Scientist: The target is a molecular chaperone from Halobacteria, a small heat shock protein.

Target sequence: MSRLSEIGESAAQTILDRVGRGVSEVQERTPLPYDLLESDEAYLIIFDAPGIEQTDVQVQFLDGKVEVRFDRFRDFYEDFEMRFPGRGLALDGSVSLPDDATVDPEHANATLGRNGILKIRLPKDGRQQTVTVSEEDEEVDTDDAGKDSADTGEADVTDSSNDNDV

Starting minibinder, 69 residues: EIIITIIIFENKKKNTLKFKISIDGDNETEEYSETLDNYDDDDIEEFQRRAIETARKVRRRYERRRRRR

This is the structural model for those sequences.
Amino acid sequence: MSRLSEIGESAAQTILDRVGRGVSEVQERTPLPYDLLESDEAYLIIFDAPGIEQTDVQVQFLDGKVEVRFDRFRDFYEDFEMRFPGRGLALDGSVSLPDDATVDPEHANATLGRNGILKIRLPKDGRQQTVTVSEEDEEVDTDDAGKDSADTGEADVTDSSNDNDV
Amino acid sequence: EIIITIIIFENKKKNTLKFKISIDGDNETEEYSETLDNYDDDDIEEFQRRAIETARKVRRRYERRRRRR
Repeated sequence: MSRLSEIGESAAQTILDRVGRGVSEVQERTPLPYDLLESDEAYLIIFDAPGIEQTDVQVQFLDGKVEVRFDRFRDFYEDFEMRFPGRGLALDGSVSLPDDATVDPEHANATLGRNGILKIRLPKDGRQQTVTVSEEDEEVDTDDAGKDSADTGEADVTDSSNDNDV
Repeated sequence: EIIITIIIFENKKKNTLKFKISIDGDNETEEYSETLDNYDDDDIEEFQRRAIETARKVRRRYERRRRRR
């Protein structure tokens, strides 16, 4: 019947949709570009990450590598029909630090600005580490320096680490 | 809106893995973390999965708390 015209238009729409998904997949397979900045105290890594406000950002510091992954979603727009889904949704990047970098991931942080810029700050391990093994012959023996912890058991403050369910 | 960040890292001197989950929402920032001592290579993938699962639980608890207000 007159459905031949609708079938032709549906086929064209299907082709556009497949091309869009191909574009999306290319973006998803392309590692995210990044800026790496360095100060005396830290490295700063910058990604463009628009559209991730309602997702989780994963940052991993393993084997001397910094890896980032996030997912984003397409919003629903009432009265609009998707014709070309070309934006990549699952994106990730890998950052190479200088070979001599010594870093402190425990104090790293990641923040996402309203403009969609993800900033990862990674402090250098610049704390002077003086491990002195000495055998003083003499005397002085005892300074209470490390004792305060055992006795200050405080009370009600304690245990937050276990029940922190927020 | 809330933003949850999962940071996973190792400390090879202490032979530990740790993850931190940070929640930024509504004028406050909260953190949760766990540490695994004496890990080997077989533990890493499981610990990564646990970090992700924990972040999902933390998000659900936070969202329930907001609704009860």

Where does the binder sit?

Colleague: Its first strand pairs with the target strand running from Val57 to Leu62, and its side chains also reach the target segment from Pro105 to Leu112. All structures and outcomes here are computed predictions, untested by experiment.

Scientist: Taking that as the parent sequence, what do F9S and E30L do? Binder Phe9 rests against target Phe61, Pro105 and Glu106, while binder Glu30 makes no lasting contact.

Colleague: Predicted binding is weaker. The binder shifts, and its Ser9 keeps target Phe61 and Pro105 but loses Glu106. Serine probably covers too little of this patch, though the two substitutions cannot be separated.

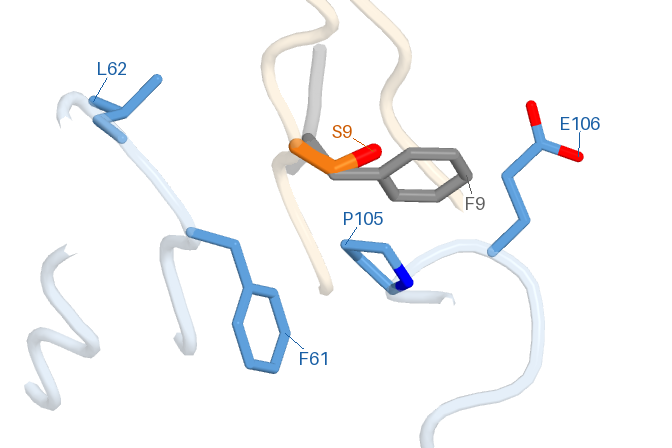
F9S is shown with the old side chain gray, the new one orange, and target Phe61, Pro105 and Glu106 blue. Throughout, dashed lines are the polar contacts of just the one model drawn; only those that persist from model to model count as bonds in the text.

Scientist: What about I7E with K13E? Binder Ile7 leans on target Phe61, and binder Lys13 lies in a loop without a steady partner.

Colleague: The pair is predicted to be very damaging, leaving no reliable binding position. A charge beside that aromatic ring plausibly costs too much to bury.

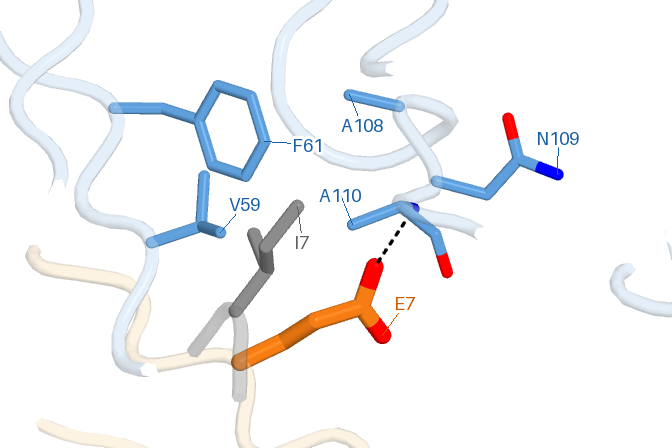
I7E is shown near target Val59, Phe61 and Ala110.

Scientist: And E30R with R65E, in the binder's third strand and helix? Neither original residue consistently touches the target.

Colleague: They are predicted to be harmless but bring no gain, so the parent sequence stays. The binder moves, yet neither new residue engages the target, which may explain why reversing their charges matters little.

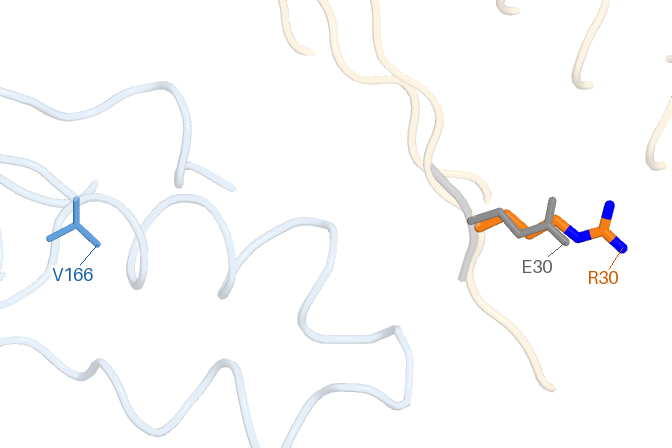
E30R is shown with target Val166.

Scientist: How do E10K and K13R fare? Besides the loop lysine, they replace binder Glu10, which touches target Leu62 and hydrogen-bonds to the backbone of target Asp63, close to its negative side chain.

Colleague: They are expected to hurt, and the binder's placement becomes uncertain. Lysine would remove the charge repulsion, so perhaps glutamate's hydrogen bond matters more.

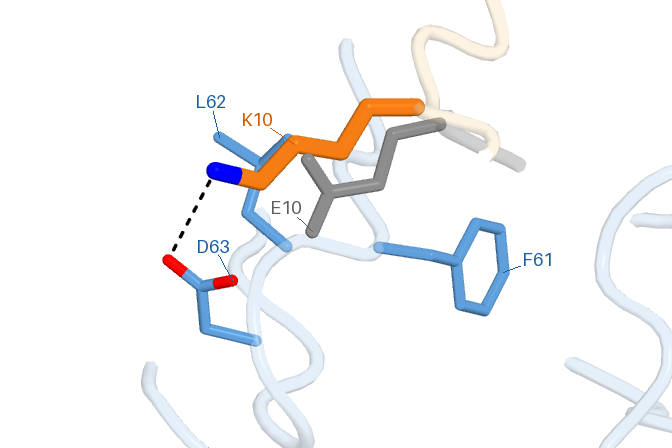
E10K is shown beside target Phe61, Leu62 and Asp63.

Scientist: Suppose that glutamate changes through E10L, along with R59L. Binder Arg59, in the helix, forms a salt bridge with target Asp56.

Colleague: Predicted binding is much weaker, with no dependable arrangement of the complex. Leucine's side chain can supply neither the hydrogen bond nor the salt bridge, and either loss could be responsible.

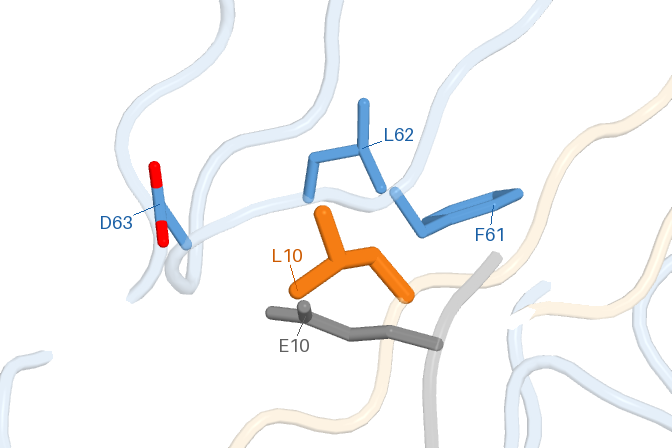
E10L is overlaid on the parent's pose beside target Leu62 and Asp63.

Scientist: What happens with I8D and F9L? Binder Ile8 makes backbone hydrogen bonds with target Val59 and Phe61 and touches Gln60. Binder Phe9 covers the patch around target Pro105.

Colleague: This design is far inferior by the score and has no trustworthy docking position. Aspartate generally suits strands poorly and may disrupt the pairing, but its effect is not isolated here.

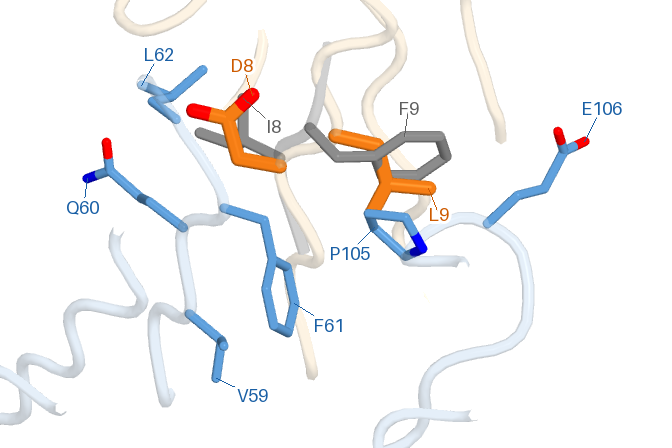
I8D and F9L are overlaid on the parent's pose near target Val59, Gln60, Phe61 and Pro105.

Scientist: And F9M at that same patch, with Q48L? Binder Gln48 reaches from the helix to hydrogen-bond with target Gln60.

Colleague: Together they are predicted to be very harmful. The binding geometry is unresolved, so contacts cannot show whether losing the ring or the hydrogen bond matters more.

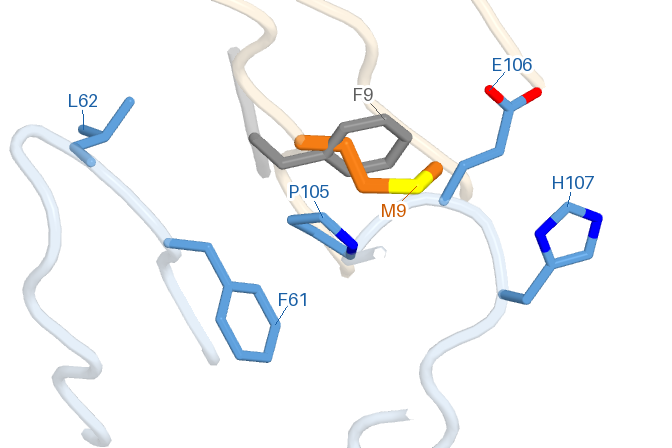
F9M is overlaid on the parent's pose near target Phe61, Pro105 and Glu106.

Scientist: What of I2N with E10I? Binder Ile2 only grazes target Glu53, while binder Glu10 meets target Leu62 and Asp63.

Colleague: They are expected to hurt badly, and no clear placement emerges. Isoleucine suits strands but lacks a polar side chain, so the missing hydrogen bond is again a suspect. Binder Asn2 might also weaken the strand.

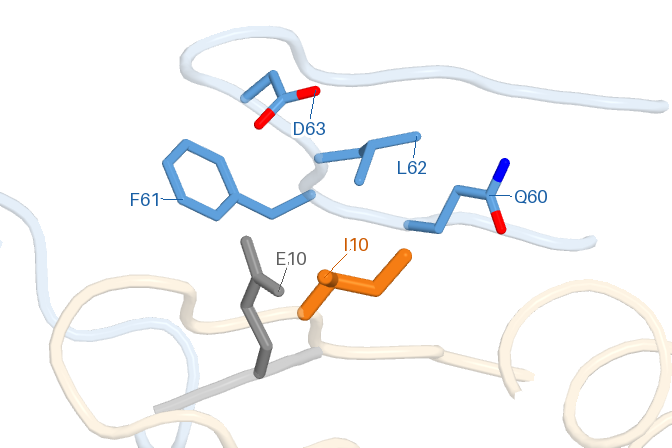
E10I is shown with target Phe61, Leu62 and Asp63.

Scientist: Consider I7Y and L17D. Binder Ile7 contacts target Phe61, and binder Leu17, in the second strand, just brushes target Leu62.

Colleague: Predicted binding is far weaker, without a settled complex. Tyrosine may be too bulky here, or aspartate may destabilize the binder's own sheet.

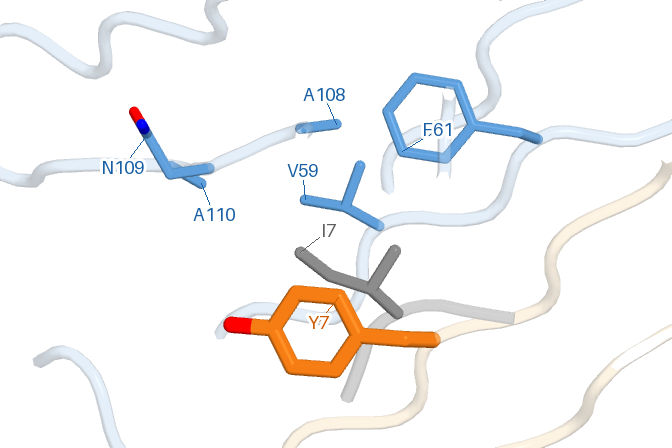
I7Y is shown among target Val59, Phe61, Ala108 and Ala110.

Scientist: How about E10V, at the contact with target Leu62 and Asp63, plus E30D away from the interface?

Colleague: That is predicted to be severely damaging, and the binder's position is again doubtful. Since E30D is conservative and that position tolerates arginine, losing binder Glu10 is the likelier cause.

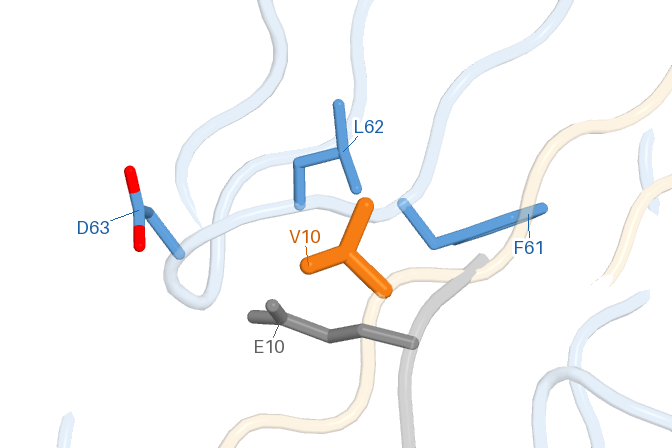
E10V is overlaid on the parent's pose beside target Phe61, Leu62 and Asp63.

Scientist: What do F9Y and I23K do? Binder Phe9 touches target Phe61, Pro105 and Glu106, while binder Ile23, in the second strand, has no regular contact.

Colleague: They are predicted to be tolerated, about level with the parent sequence, and are not kept. Binder Tyr9 meets the same residues, presumably because the ring is preserved, and binder Lys23 stays off the target.

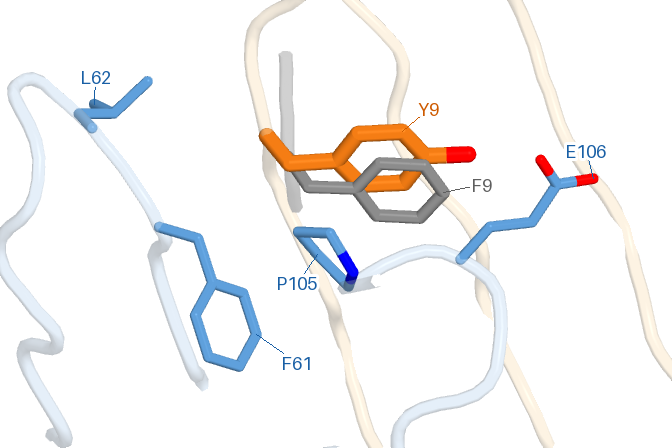
F9Y is shown with target Phe61, Pro105 and Glu106.

Scientist: And T5I with I8L? Binder Thr5 skims target Val57 and Ala110. Binder Ile8 pairs with the target strand and touches its Gln60.

Colleague: The pair is predicted to be helpful, and this design becomes the parent sequence. The binder shifts, and its Ile5 nestles against target Ala110 and Thr111. Binder Leu8 keeps the backbone bonds but contacts target Leu62, while binder Gln48 now rests against target Gln60. Added nonpolar packing probably helps, though neither substitution can take sole credit.

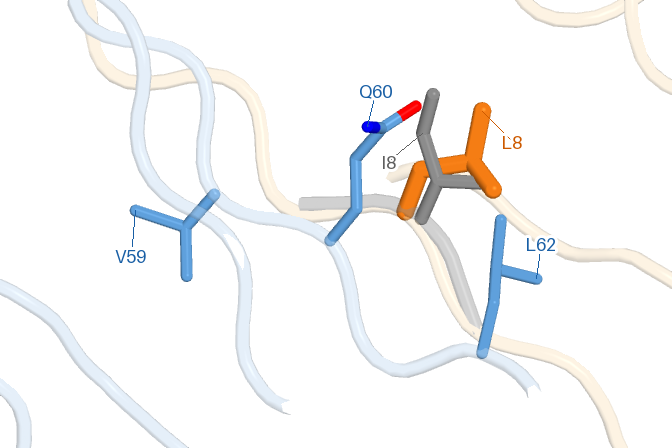
I8L is shown beside target Val59, Gln60 and Leu62.

Scientist: From that parent sequence, what about I3V and I6A? Binder Ile3 touches target Leu112. Binder Ile6 lies against target Gln58 and makes backbone bonds with Val57 and Val59.

Colleague: The design is inferior by the score. In a shifted complex, binder Val3 still reaches target Leu112, and binder Ala6 retains the backbone bonds but loses target Gln58. Smaller side chains likely bury less surface, and alanine favors strands less.

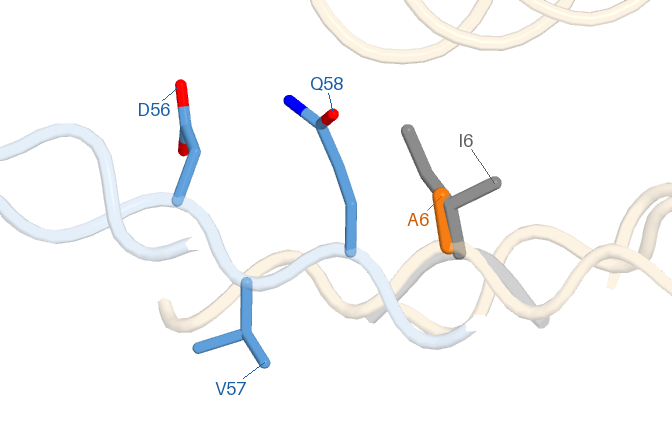
I6A is shown with target Asp56, Val57 and Gln58.

Scientist: What follows from I2V and K18E? Binder Ile2 lightly touches target Glu53, and binder Lys18, in the second strand, forms a salt bridge with target Glu106.

Colleague: They are predicted to be harmful. Binder Glu18 now faces a like charge on target Glu106, a plausible cause, while binder Val2 remains marginal. As the binder moves, its Ile3 gains target Glu53 and its Ile5 loses target Thr111.

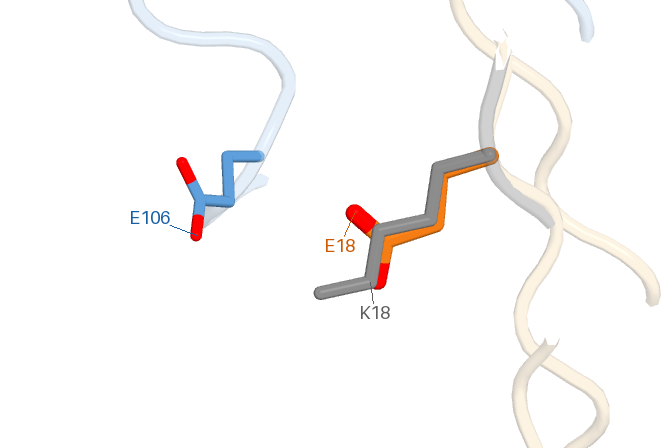
K18E is shown beside target Glu106.

Scientist: And L8F with F9T? Binder Leu8 contacts target Leu62, and binder Phe9 spans target Phe61, Pro105 and Glu106.

Colleague: Predicted binding is weaker. Binder Phe8 keeps the strand pairing and touches target Gln60 and Leu62, but binder Thr9 holds only target Pro105. The binder repositions: its Lys20 trades the backbone of target Glu106 for that of Ala108, its Arg59 gains target Gln54, and its Gln48 stops packing against target Gln60. As with serine, a small polar residue at binder position 9 may be the weakness.

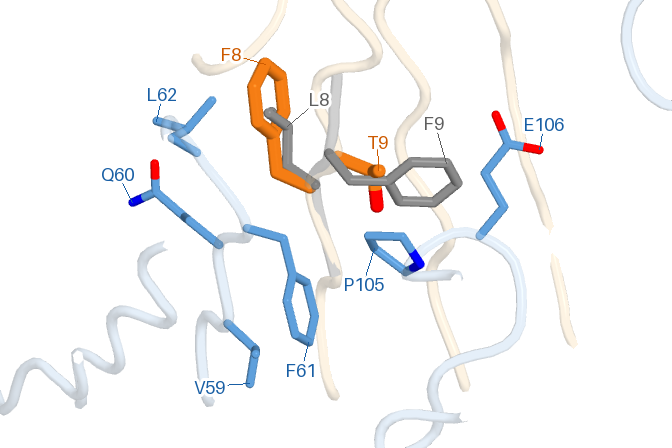
L8F and F9T are shown near target Gln60, Phe61, Leu62 and Pro105, with the old binder overlaid on the new pose.

Scientist: What about I7M with F9L? In this parent sequence, binder Ile7 touches target Phe61 and Asn109, and binder Phe9 still covers its patch.

Colleague: They are predicted to be advantageous, and both are kept. The binder shifts, its Met7 reaching target Val59, Ala108, Asn109 and Ala110, and its Leu9 meeting target Pro105 and Ala108. Binder Ile5, Leu8 and Asn11 gain target Val57, Gln60 and Pro105, respectively. In exchange, binder Ile6 loses target Gln58, and target Glu106 loses its salt bridge with binder Lys18 and its backbone bond with binder Lys20.

Flexible methionine may fit well between the two target segments, although the credit belongs to the pair. F9L also appears in the much poorer design with I8D, which suggests that aspartate is the problem there.

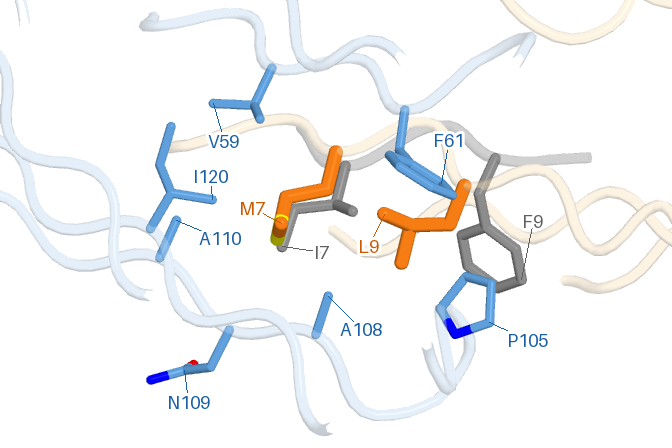
I7M and F9L are shown among target Val59, Phe61, Pro105, Ala108, Asn109 and Ala110.

Scientist: Which design is best overall?

Colleague: The one carrying T5I, I7M, I8L and F9L. It is far superior to the start by the score, and its interface is predicted with confidence.

Final sequence: EIIIIIMLLENKKKNTLKFKISIDGDNETEEYSETLDNYDDDDIEEFQRRAIETARKVRRRYERRRRRR

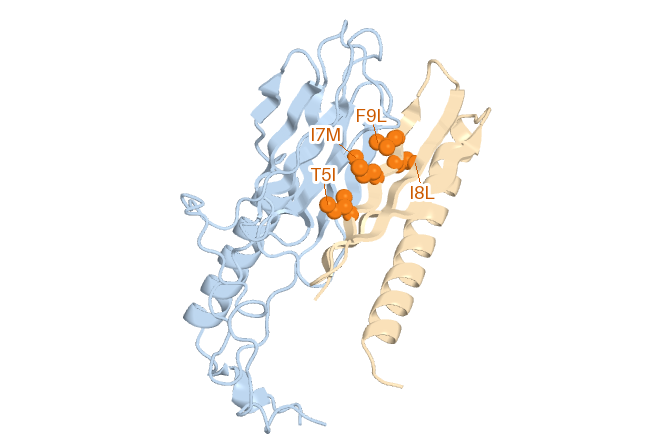
The final complex is shown with the target pale blue, the binder pale orange, and side chains that differ from the start as orange spheres.

Scientist: So what does this target want from a binder?

Colleague: The predictions favor a strand whose positions 4, 6, 8 and 10 make backbone bonds with target Val57, Val59 and Phe61. Most of its side chains are sizeable and nonpolar: isoleucine at binder positions 3 through 6, methionine at 7, and leucine at 8 and 9. Phenylalanine and tyrosine perform about alike at 9 in the starting context.

Around that core, they favor polar partners: binder Glu10 at the backbone of target Asp63, binder Lys12 at its side chain, binder Arg59 at target Asp56, and binder Lys14 and Lys18 at target Glu106.

They disfavor acidic residues at binder positions 7, 8, 17 and 18, tyrosine at 7, small polar residues at 9, trimming 3 and 6 together, F9M with Q48L, and every tested replacement of Glu10. Because all the substitutions come in pairs, these preferences for individual positions remain inferences.